# Side-chain requirements of a minibinder against an archaeal Longin domain

The target was an archaeal protein containing a FUZ/MON1/HPS1 first Longin domain, possibly represented here by a single domain.

Target sequence: MAKLIQDIWIMADSGIVLFHRVFSQQIDAQLFGGLMTALSVFAEQLSKGGLTNFELSDKRFSVIKRNDLLFIANSSKNQKPKKVAQELDVITERFFELYNDDFMAHFNGNIKQFEAFEREIENSLEETKRKFQKAFW

Starting binder sequence: SRKTFLEWTIDLIKLIEKYIKYLEKKIDDADDKDSEEVKELRESIRKLEGALTIAFSVRKALQ

Predicted complex (target, then binder):
Amino acid sequence: MAKLIQDIWIMADSGIVLFHRVFSQQIDAQLFGGLMTALSVFAEQLSKGGLTNFELSDKRFSVIKRNDLLFIANSSKNQKPKKVAQELDVITERFFELYNDDFMAHFNGNIKQFEAFEREIENSLEETKRKFQKAFW
Amino acid sequence: SRKTFLEWTIDLIKLIEKYIKYLEKKIDDADDKDSEEVKELRESIRKLEGALTIAFSVRKALQ
């Protein structure tokens, strides 16, 4: 079964990456997080009229902003944009089911608490354990 | 492998710069430079310039 989403990030308004799963574990997550912050600001300014998708290189990026968090995912351009957006919406809803308002209000800055989230979205992700694959292959 | 990530960063910089120029032209073409519409355009440019600063830092780190 083909998975819809290649990489996903969840970011606070502060710019802190709360959760990420990238294709290669050797990417500097904070450097890539910096790029995703810039991308998110760009997407927000474009989407003042409702635009939530854009393409960059060979990837399509989908963005949902909800409860002061930014949910960003990329997919190949060959995936149906509506299905990818629906999947990201499901992931967003699942996140707030697990990390509700009370949890987030008392969050102590330890982002390791979000590491378990990968299991909850595993069916949405492309294979994560290709031995020879790098994020910038 | 850094080349691909660098390429994404360069492309994003180009997109942000293009959009800033578009917004600047909208401001230049506006009849009322003090309108709420123009104030919102200037706010958008300021935020985009912040994003551009971040993207430049990423590009520098990858070079």

The site combined a helical surface of the target, running from Leu31 to Lys48, with strand residues including Phe54, Leu56 and Lys59 and a loop around Ser24. The 63-residue minibinder laid two helices against it, and each mutant was compared with the running best. All structures and outcomes described here were predicted by modelling, and none was tested experimentally.

## The second helix and the target's helical face

With p.Val58Trp, the modelled interface was essentially unchanged. Binder Val58 had rested against target Gly34, and the indole kept that contact while extending to Leu35. Elsewhere, binder Leu15 reached target Phe54, but binder Leu12 and Ala61 lost target Leu35 and Leu31, respectively. The position apparently had room for a large ring without profiting from it, and valine stayed.

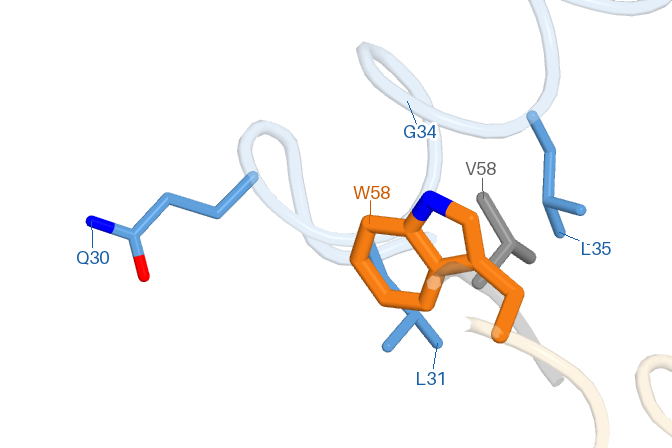
The p.Val58Trp swap near target Gln30, Leu31, Gly34 and Leu35, with the old side chain gray, the new one orange and target residues blue. Only one of the repeated predictions is pictured each time, with dashes for its possible hydrogen bonds; only those that persist from model to model count as bonds in the text.

The swap p.Ala51Gln made the modelled interface deteriorate sharply. The methyl group of binder Ala51 had fitted against target Ala38 and Val41, whereas the mutant could not be placed on the target with confidence. A longer, polar side chain was probably hard to accommodate on this close, nonpolar surface, and the swap was dropped.

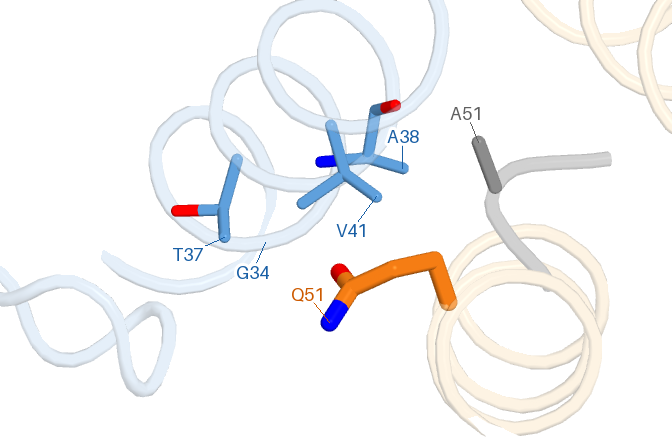
The p.Ala51Gln swap beside target Gly34, Thr37, Ala38 and Val41.

Little changed in the modelled interface after p.Leu48Ile. Binder Leu48 had lain against target Phe42 and Gln45; isoleucine retained only Gln45, while binder Leu12 picked up Phe42. A hydrophobic side chain of the same size thus seemed an adequate substitute, although it was not adopted.

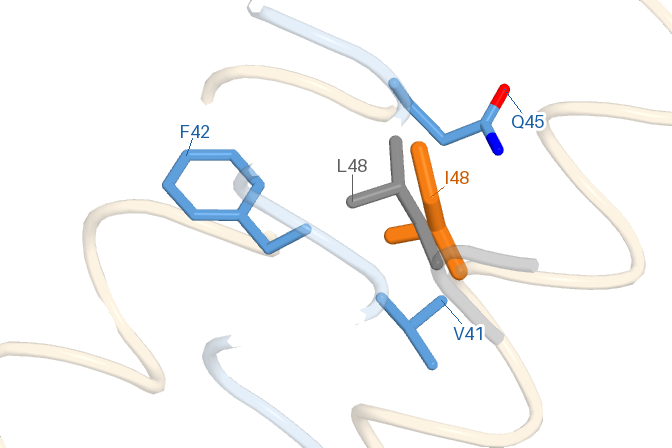
The p.Leu48Ile swap with target Val41, Phe42 and Gln45.

For p.Ala51Leu, the modelled interface deteriorated severely. Alanine's fit against target Ala38 and Val41 gave way to a complex with no reliable arrangement. Since leucine is nonpolar, this pointed to bulk as a problem at this position, and alanine was retained.

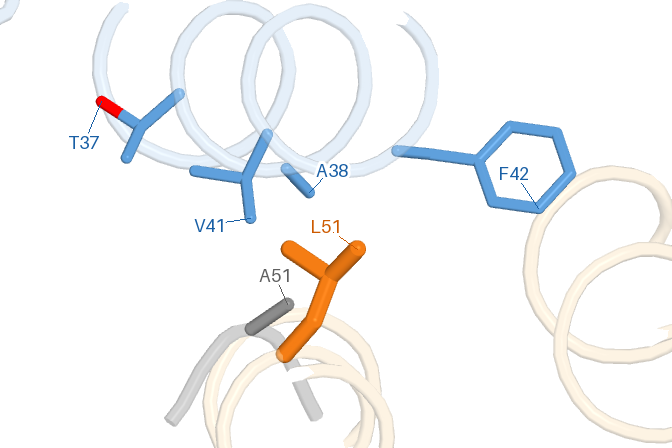
The p.Ala51Leu swap near target Thr37, Ala38, Val41 and Phe42.

The modelled interface deteriorated with p.Leu48Ser. Where binder Leu48 had covered target Phe42 and Gln45, serine only grazed Gln45. Binder Leu12 again reached Phe42, but the short, polar side chain presumably left too much of leucine's space unfilled. The starting design remained the running best.

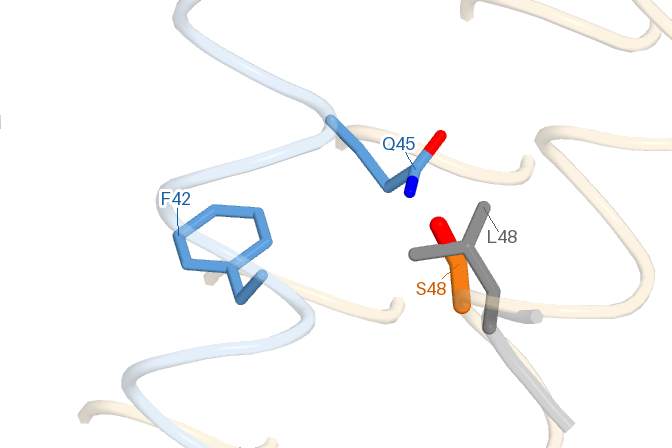
The p.Leu48Ser swap opposite target Phe42 and Gln45.

## Around target Phe42 and Ala38

The p.Tyr19Thr mutant improved the modelled interface greatly and became the running best. Binder Tyr19 had leaned on target Phe42 and Leu46, whereas threonine scarcely reached Phe42, so local packing did not explain the gain. Further along the first helix, binder Phe5 met target Ser24, and binder Asp11 both touched target Leu56 and hydrogen-bonded to the backbone of target Ser57. Removing the bulky ring may have let this helix settle more favorably, even though binder Leu12 lost target Leu35.

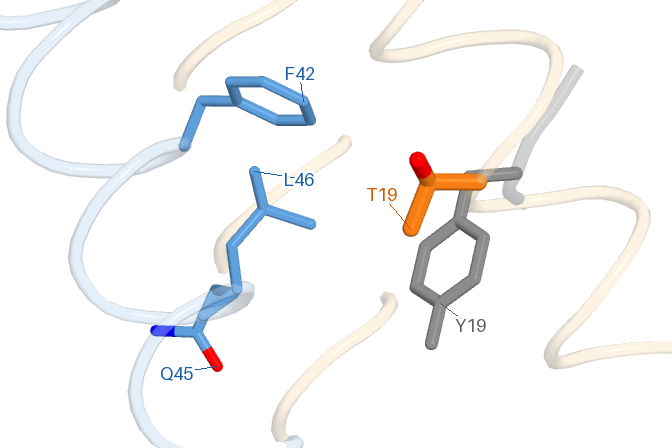
The p.Tyr19Thr swap beside target Phe42, Gln45 and Leu46.

On this new background, p.Ala51Ile caused the modelled interface to deteriorate steeply. No dependable binding pose emerged to replace the one in which binder Ala51 met target Ala38 and Val41. Isoleucine, like leucine, was probably too large to let the helices approach closely, and it was discarded.

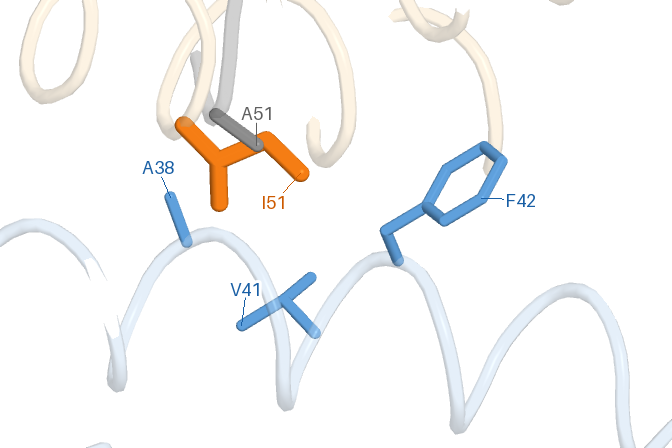
The p.Ala51Ile swap facing target Ala38, Val41 and Phe42.

A large deterioration of the modelled interface followed p.Leu48Thr. Threonine only brushed target Phe42 and Gln45, both of which leucine had packed against. The first helix also shifted its contacts: binder Phe5, Trp8 and Leu12 lost target Ser24, Leu56 and Ala38, respectively, while binder Thr9 and Thr19 gained target Leu35 and Phe42. Together with the serine and isoleucine results, this suggested a need for substantial hydrophobic volume, and leucine was kept.

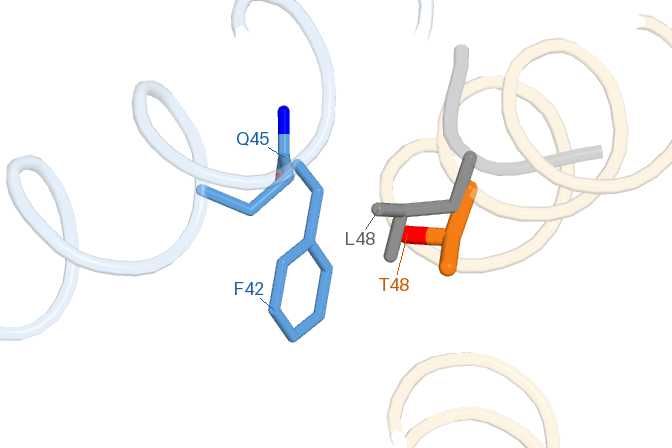
The p.Leu48Thr swap with target Phe42 and Gln45.

## The target's loop, strand edge and periphery

Introducing p.Phe5Tyr improved the modelled interface. Binder Phe5 had nestled among target Ser24, Ile27, Phe32 and Leu35. Tyrosine preserved the packing with the hydrophobic residues and formed a hydrogen bond to Ser24, although binder Leu15 lost target Leu56. Its ring and hydroxyl plausibly suited a greasy pocket with a polar rim. This mutant, which also carried Thr19, became the running best.

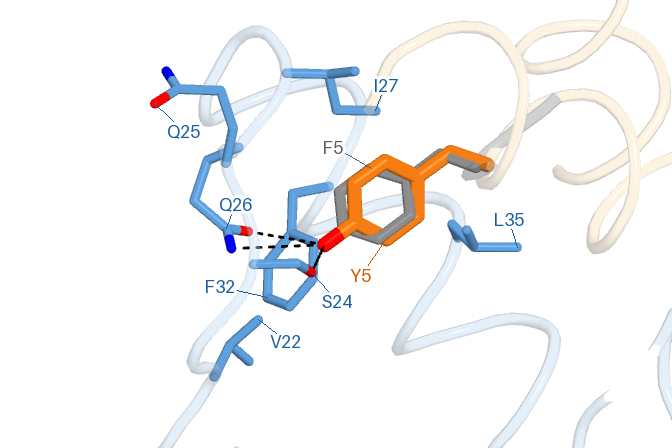
The p.Phe5Tyr swap among target Val22, Ser24, Gln25, Gln26, Ile27, Phe32 and Leu35.

The modelled interface was indifferent to p.Ser57Ala. Neither serine nor alanine at binder position 57 made a persistent contact with the target, which likely accounted for the result. The hydrogen bond from binder Tyr5 moved to the backbone of target Ser24 without evident cost, and the swap was not carried forward.

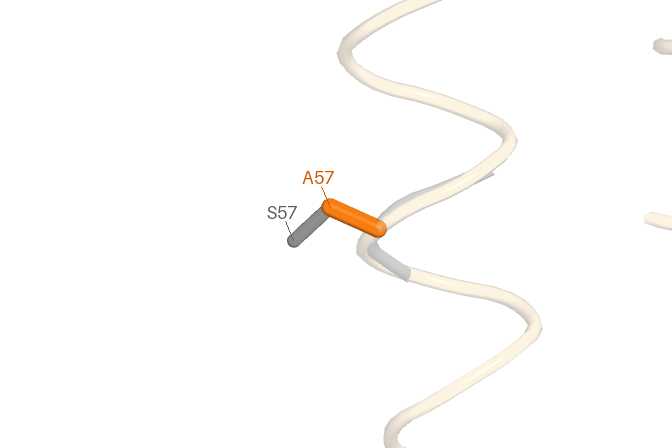
The p.Ser57Ala swap, with no target residue close enough to be drawn.

With p.Asp11Val, the modelled interface deteriorated. Binder Asp11 had touched target Leu56 and hydrogen-bonded to the backbone of target Ser57; valine kept the packing, but its side chain could not form the bond. The bonds from binder Tyr5 to target Ser24 and from binder Glu7 to target Ser57 also disappeared, as did the contact of binder Leu12 with target Leu56. Aspartate appeared to help hold the helix at the strand edge, and it stayed.

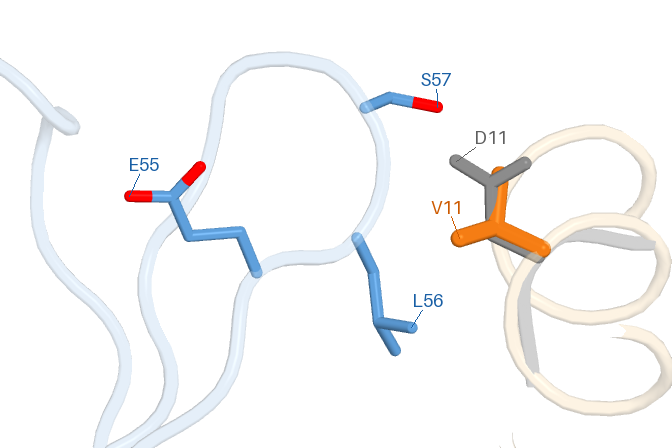
The p.Asp11Val swap alongside target Glu55, Leu56 and Ser57.

The swap p.Ala61Gly left the modelled interface much as it was. Binder Ala61 had rested on target Leu31, which glycine hardly touched. This small contact near the end of the binder seemed dispensable, but its removal brought no benefit and the running best stood.

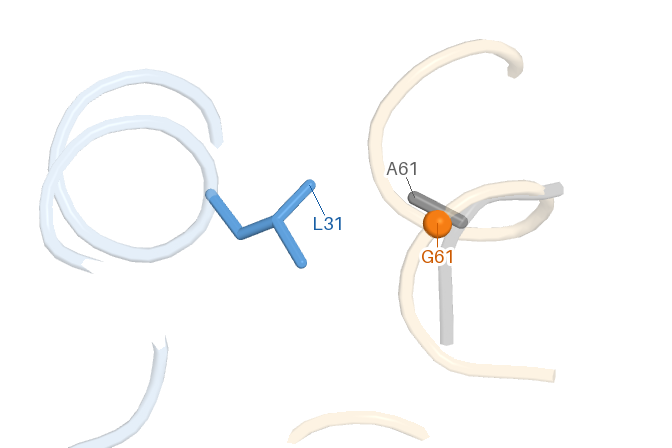
The p.Ala61Gly swap next to target Leu31.

Reversing a charge with p.Lys26Glu had no appreciable effect on the modelled interface. Binder position 26 lacked a stable target partner with either side chain, so its charge probably mattered little. Binder Trp8 gained a contact with target Trp9, and the bond from binder Tyr5 again shifted to the backbone of target Ser24. Lysine was retained.

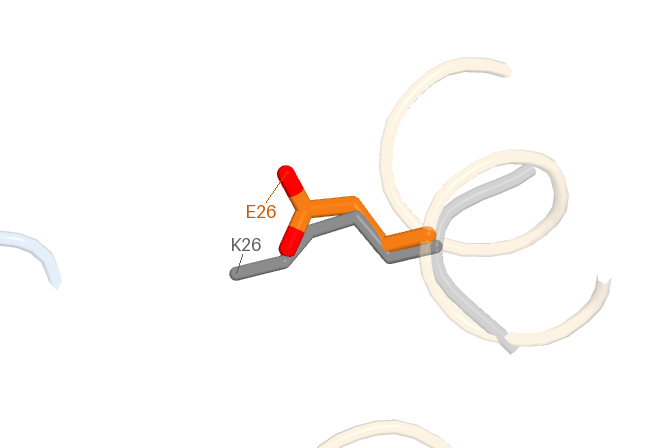
The p.Lys26Glu swap, with no target residue near enough to appear.

## The hydrophobic surface beneath the binder's helices

The modelled interface deteriorated markedly with p.Ala51Val. Valine still contacted target Ala38 and Val41, as alanine had, but binder Tyr5 lost its hydrogen bond to target Ser24, while binder Leu15 regained target Leu56. These changes alone hardly explained so large a drop. In line with the other swaps at this position, even modest extra bulk probably strained the fit, and alanine remained.

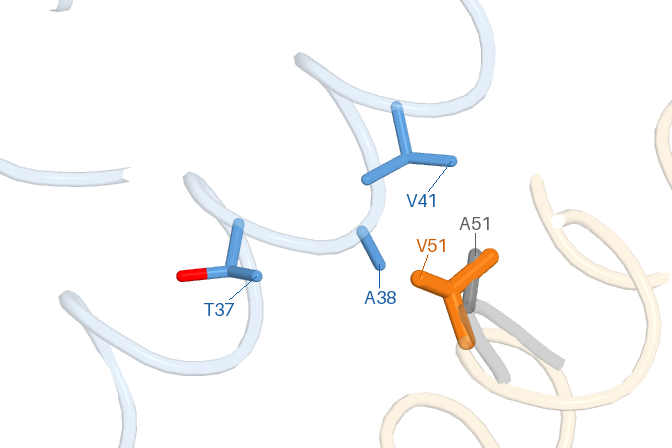
The p.Ala51Val swap against target Thr37, Ala38 and Val41.

After p.Tyr5Asp, the modelled interface deteriorated drastically. Binder Tyr5 had bonded to target Ser24 and packed against Ile27, Phe32 and Leu35, whereas the aspartate mutant had no trustworthy placement. The swap removed the ring common to phenylalanine and tyrosine and introduced a charge facing hydrophobic residues, either of which could have been responsible. It was not kept.

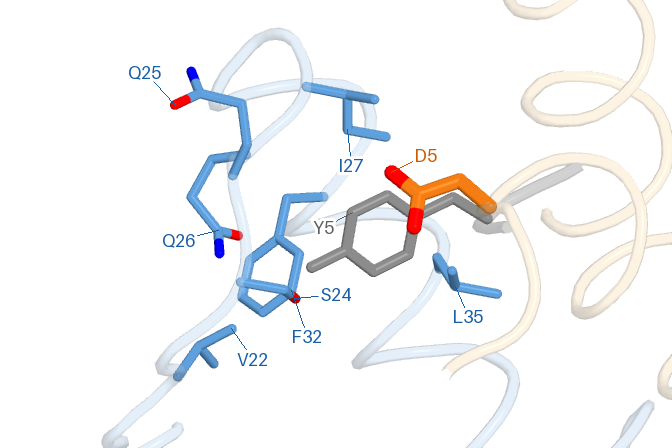
The p.Tyr5Asp mutant laid onto the earlier design's pose, near target Val22, Ser24, Gln25, Gln26, Ile27, Phe32 and Leu35.

The p.Leu12Val swap made the modelled interface deteriorate heavily. Binder Leu12 had bridged target Ala38, Leu39 and Phe42 on the helix and Leu56 on the strand; with valine, the position of the binder became uncertain. The shorter side chain, which also favors helices less, probably could not span this hollow, and leucine was preserved.

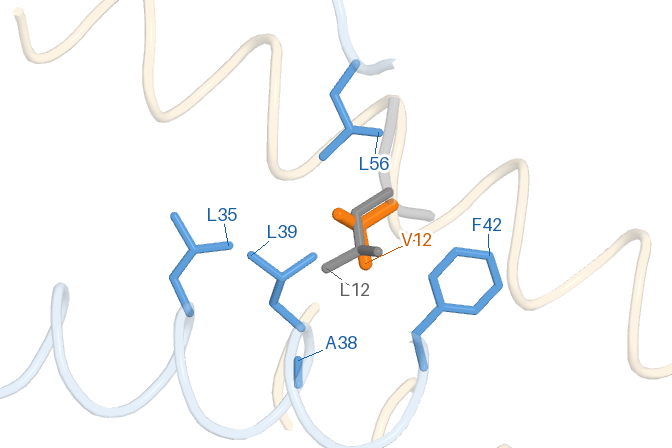
The p.Leu12Val swap amid target Leu35, Ala38, Leu39, Phe42 and Leu56.

## What the target asked of a binder

The best design overall combined p.Tyr19Thr and p.Phe5Tyr. Its modelled interface was confidently predicted and greatly improved over that of the starting design.

Final binder sequence: SRKTYLEWTIDLIKLIEKTIKYLEKKIDDADDKDSEEVKELRESIRKLEGALTIAFSVRKALQ

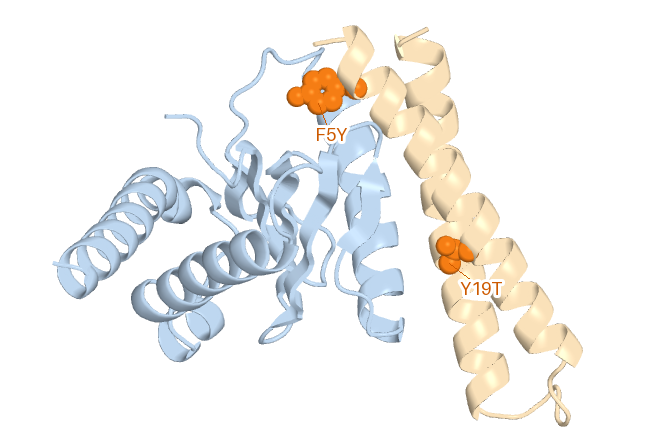
The whole final complex, with the target pale blue, the binder pale orange and the side chains that differ from the start as orange spheres.

The predictions favored a hydrophobic core of closely matched side chains. On the binder, this meant an aromatic ring at position 5, preferably tyrosine, for target Ile27, Phe32 and Leu35 and the nearby Ser24. It also meant leucine at position 12 between the target's helix and strand, leucine or isoleucine at position 48 near target Gln45, and alanine at position 51 against target Ala38 and Val41. At the margins, binder Asp11 was preferred to valine beside the backbone of target Ser57, and binder Thr19 was strongly preferred to tyrosine near target Phe42.

Binder Trp8, packed against target Leu56, Lys59 and Phe61, and binder Leu15 and Ile16, both against target Phe42, also formed part of the interface but were never varied. Binder positions 26, 57, 58 and 61 tolerated the swaps tried. The changes that the predictions disfavored were anything larger than alanine at binder position 51, small polar residues at 48, a shortened side chain at 12, aspartate in place of the ring at 5, and loss of the hydrogen-bonding side chain at 11.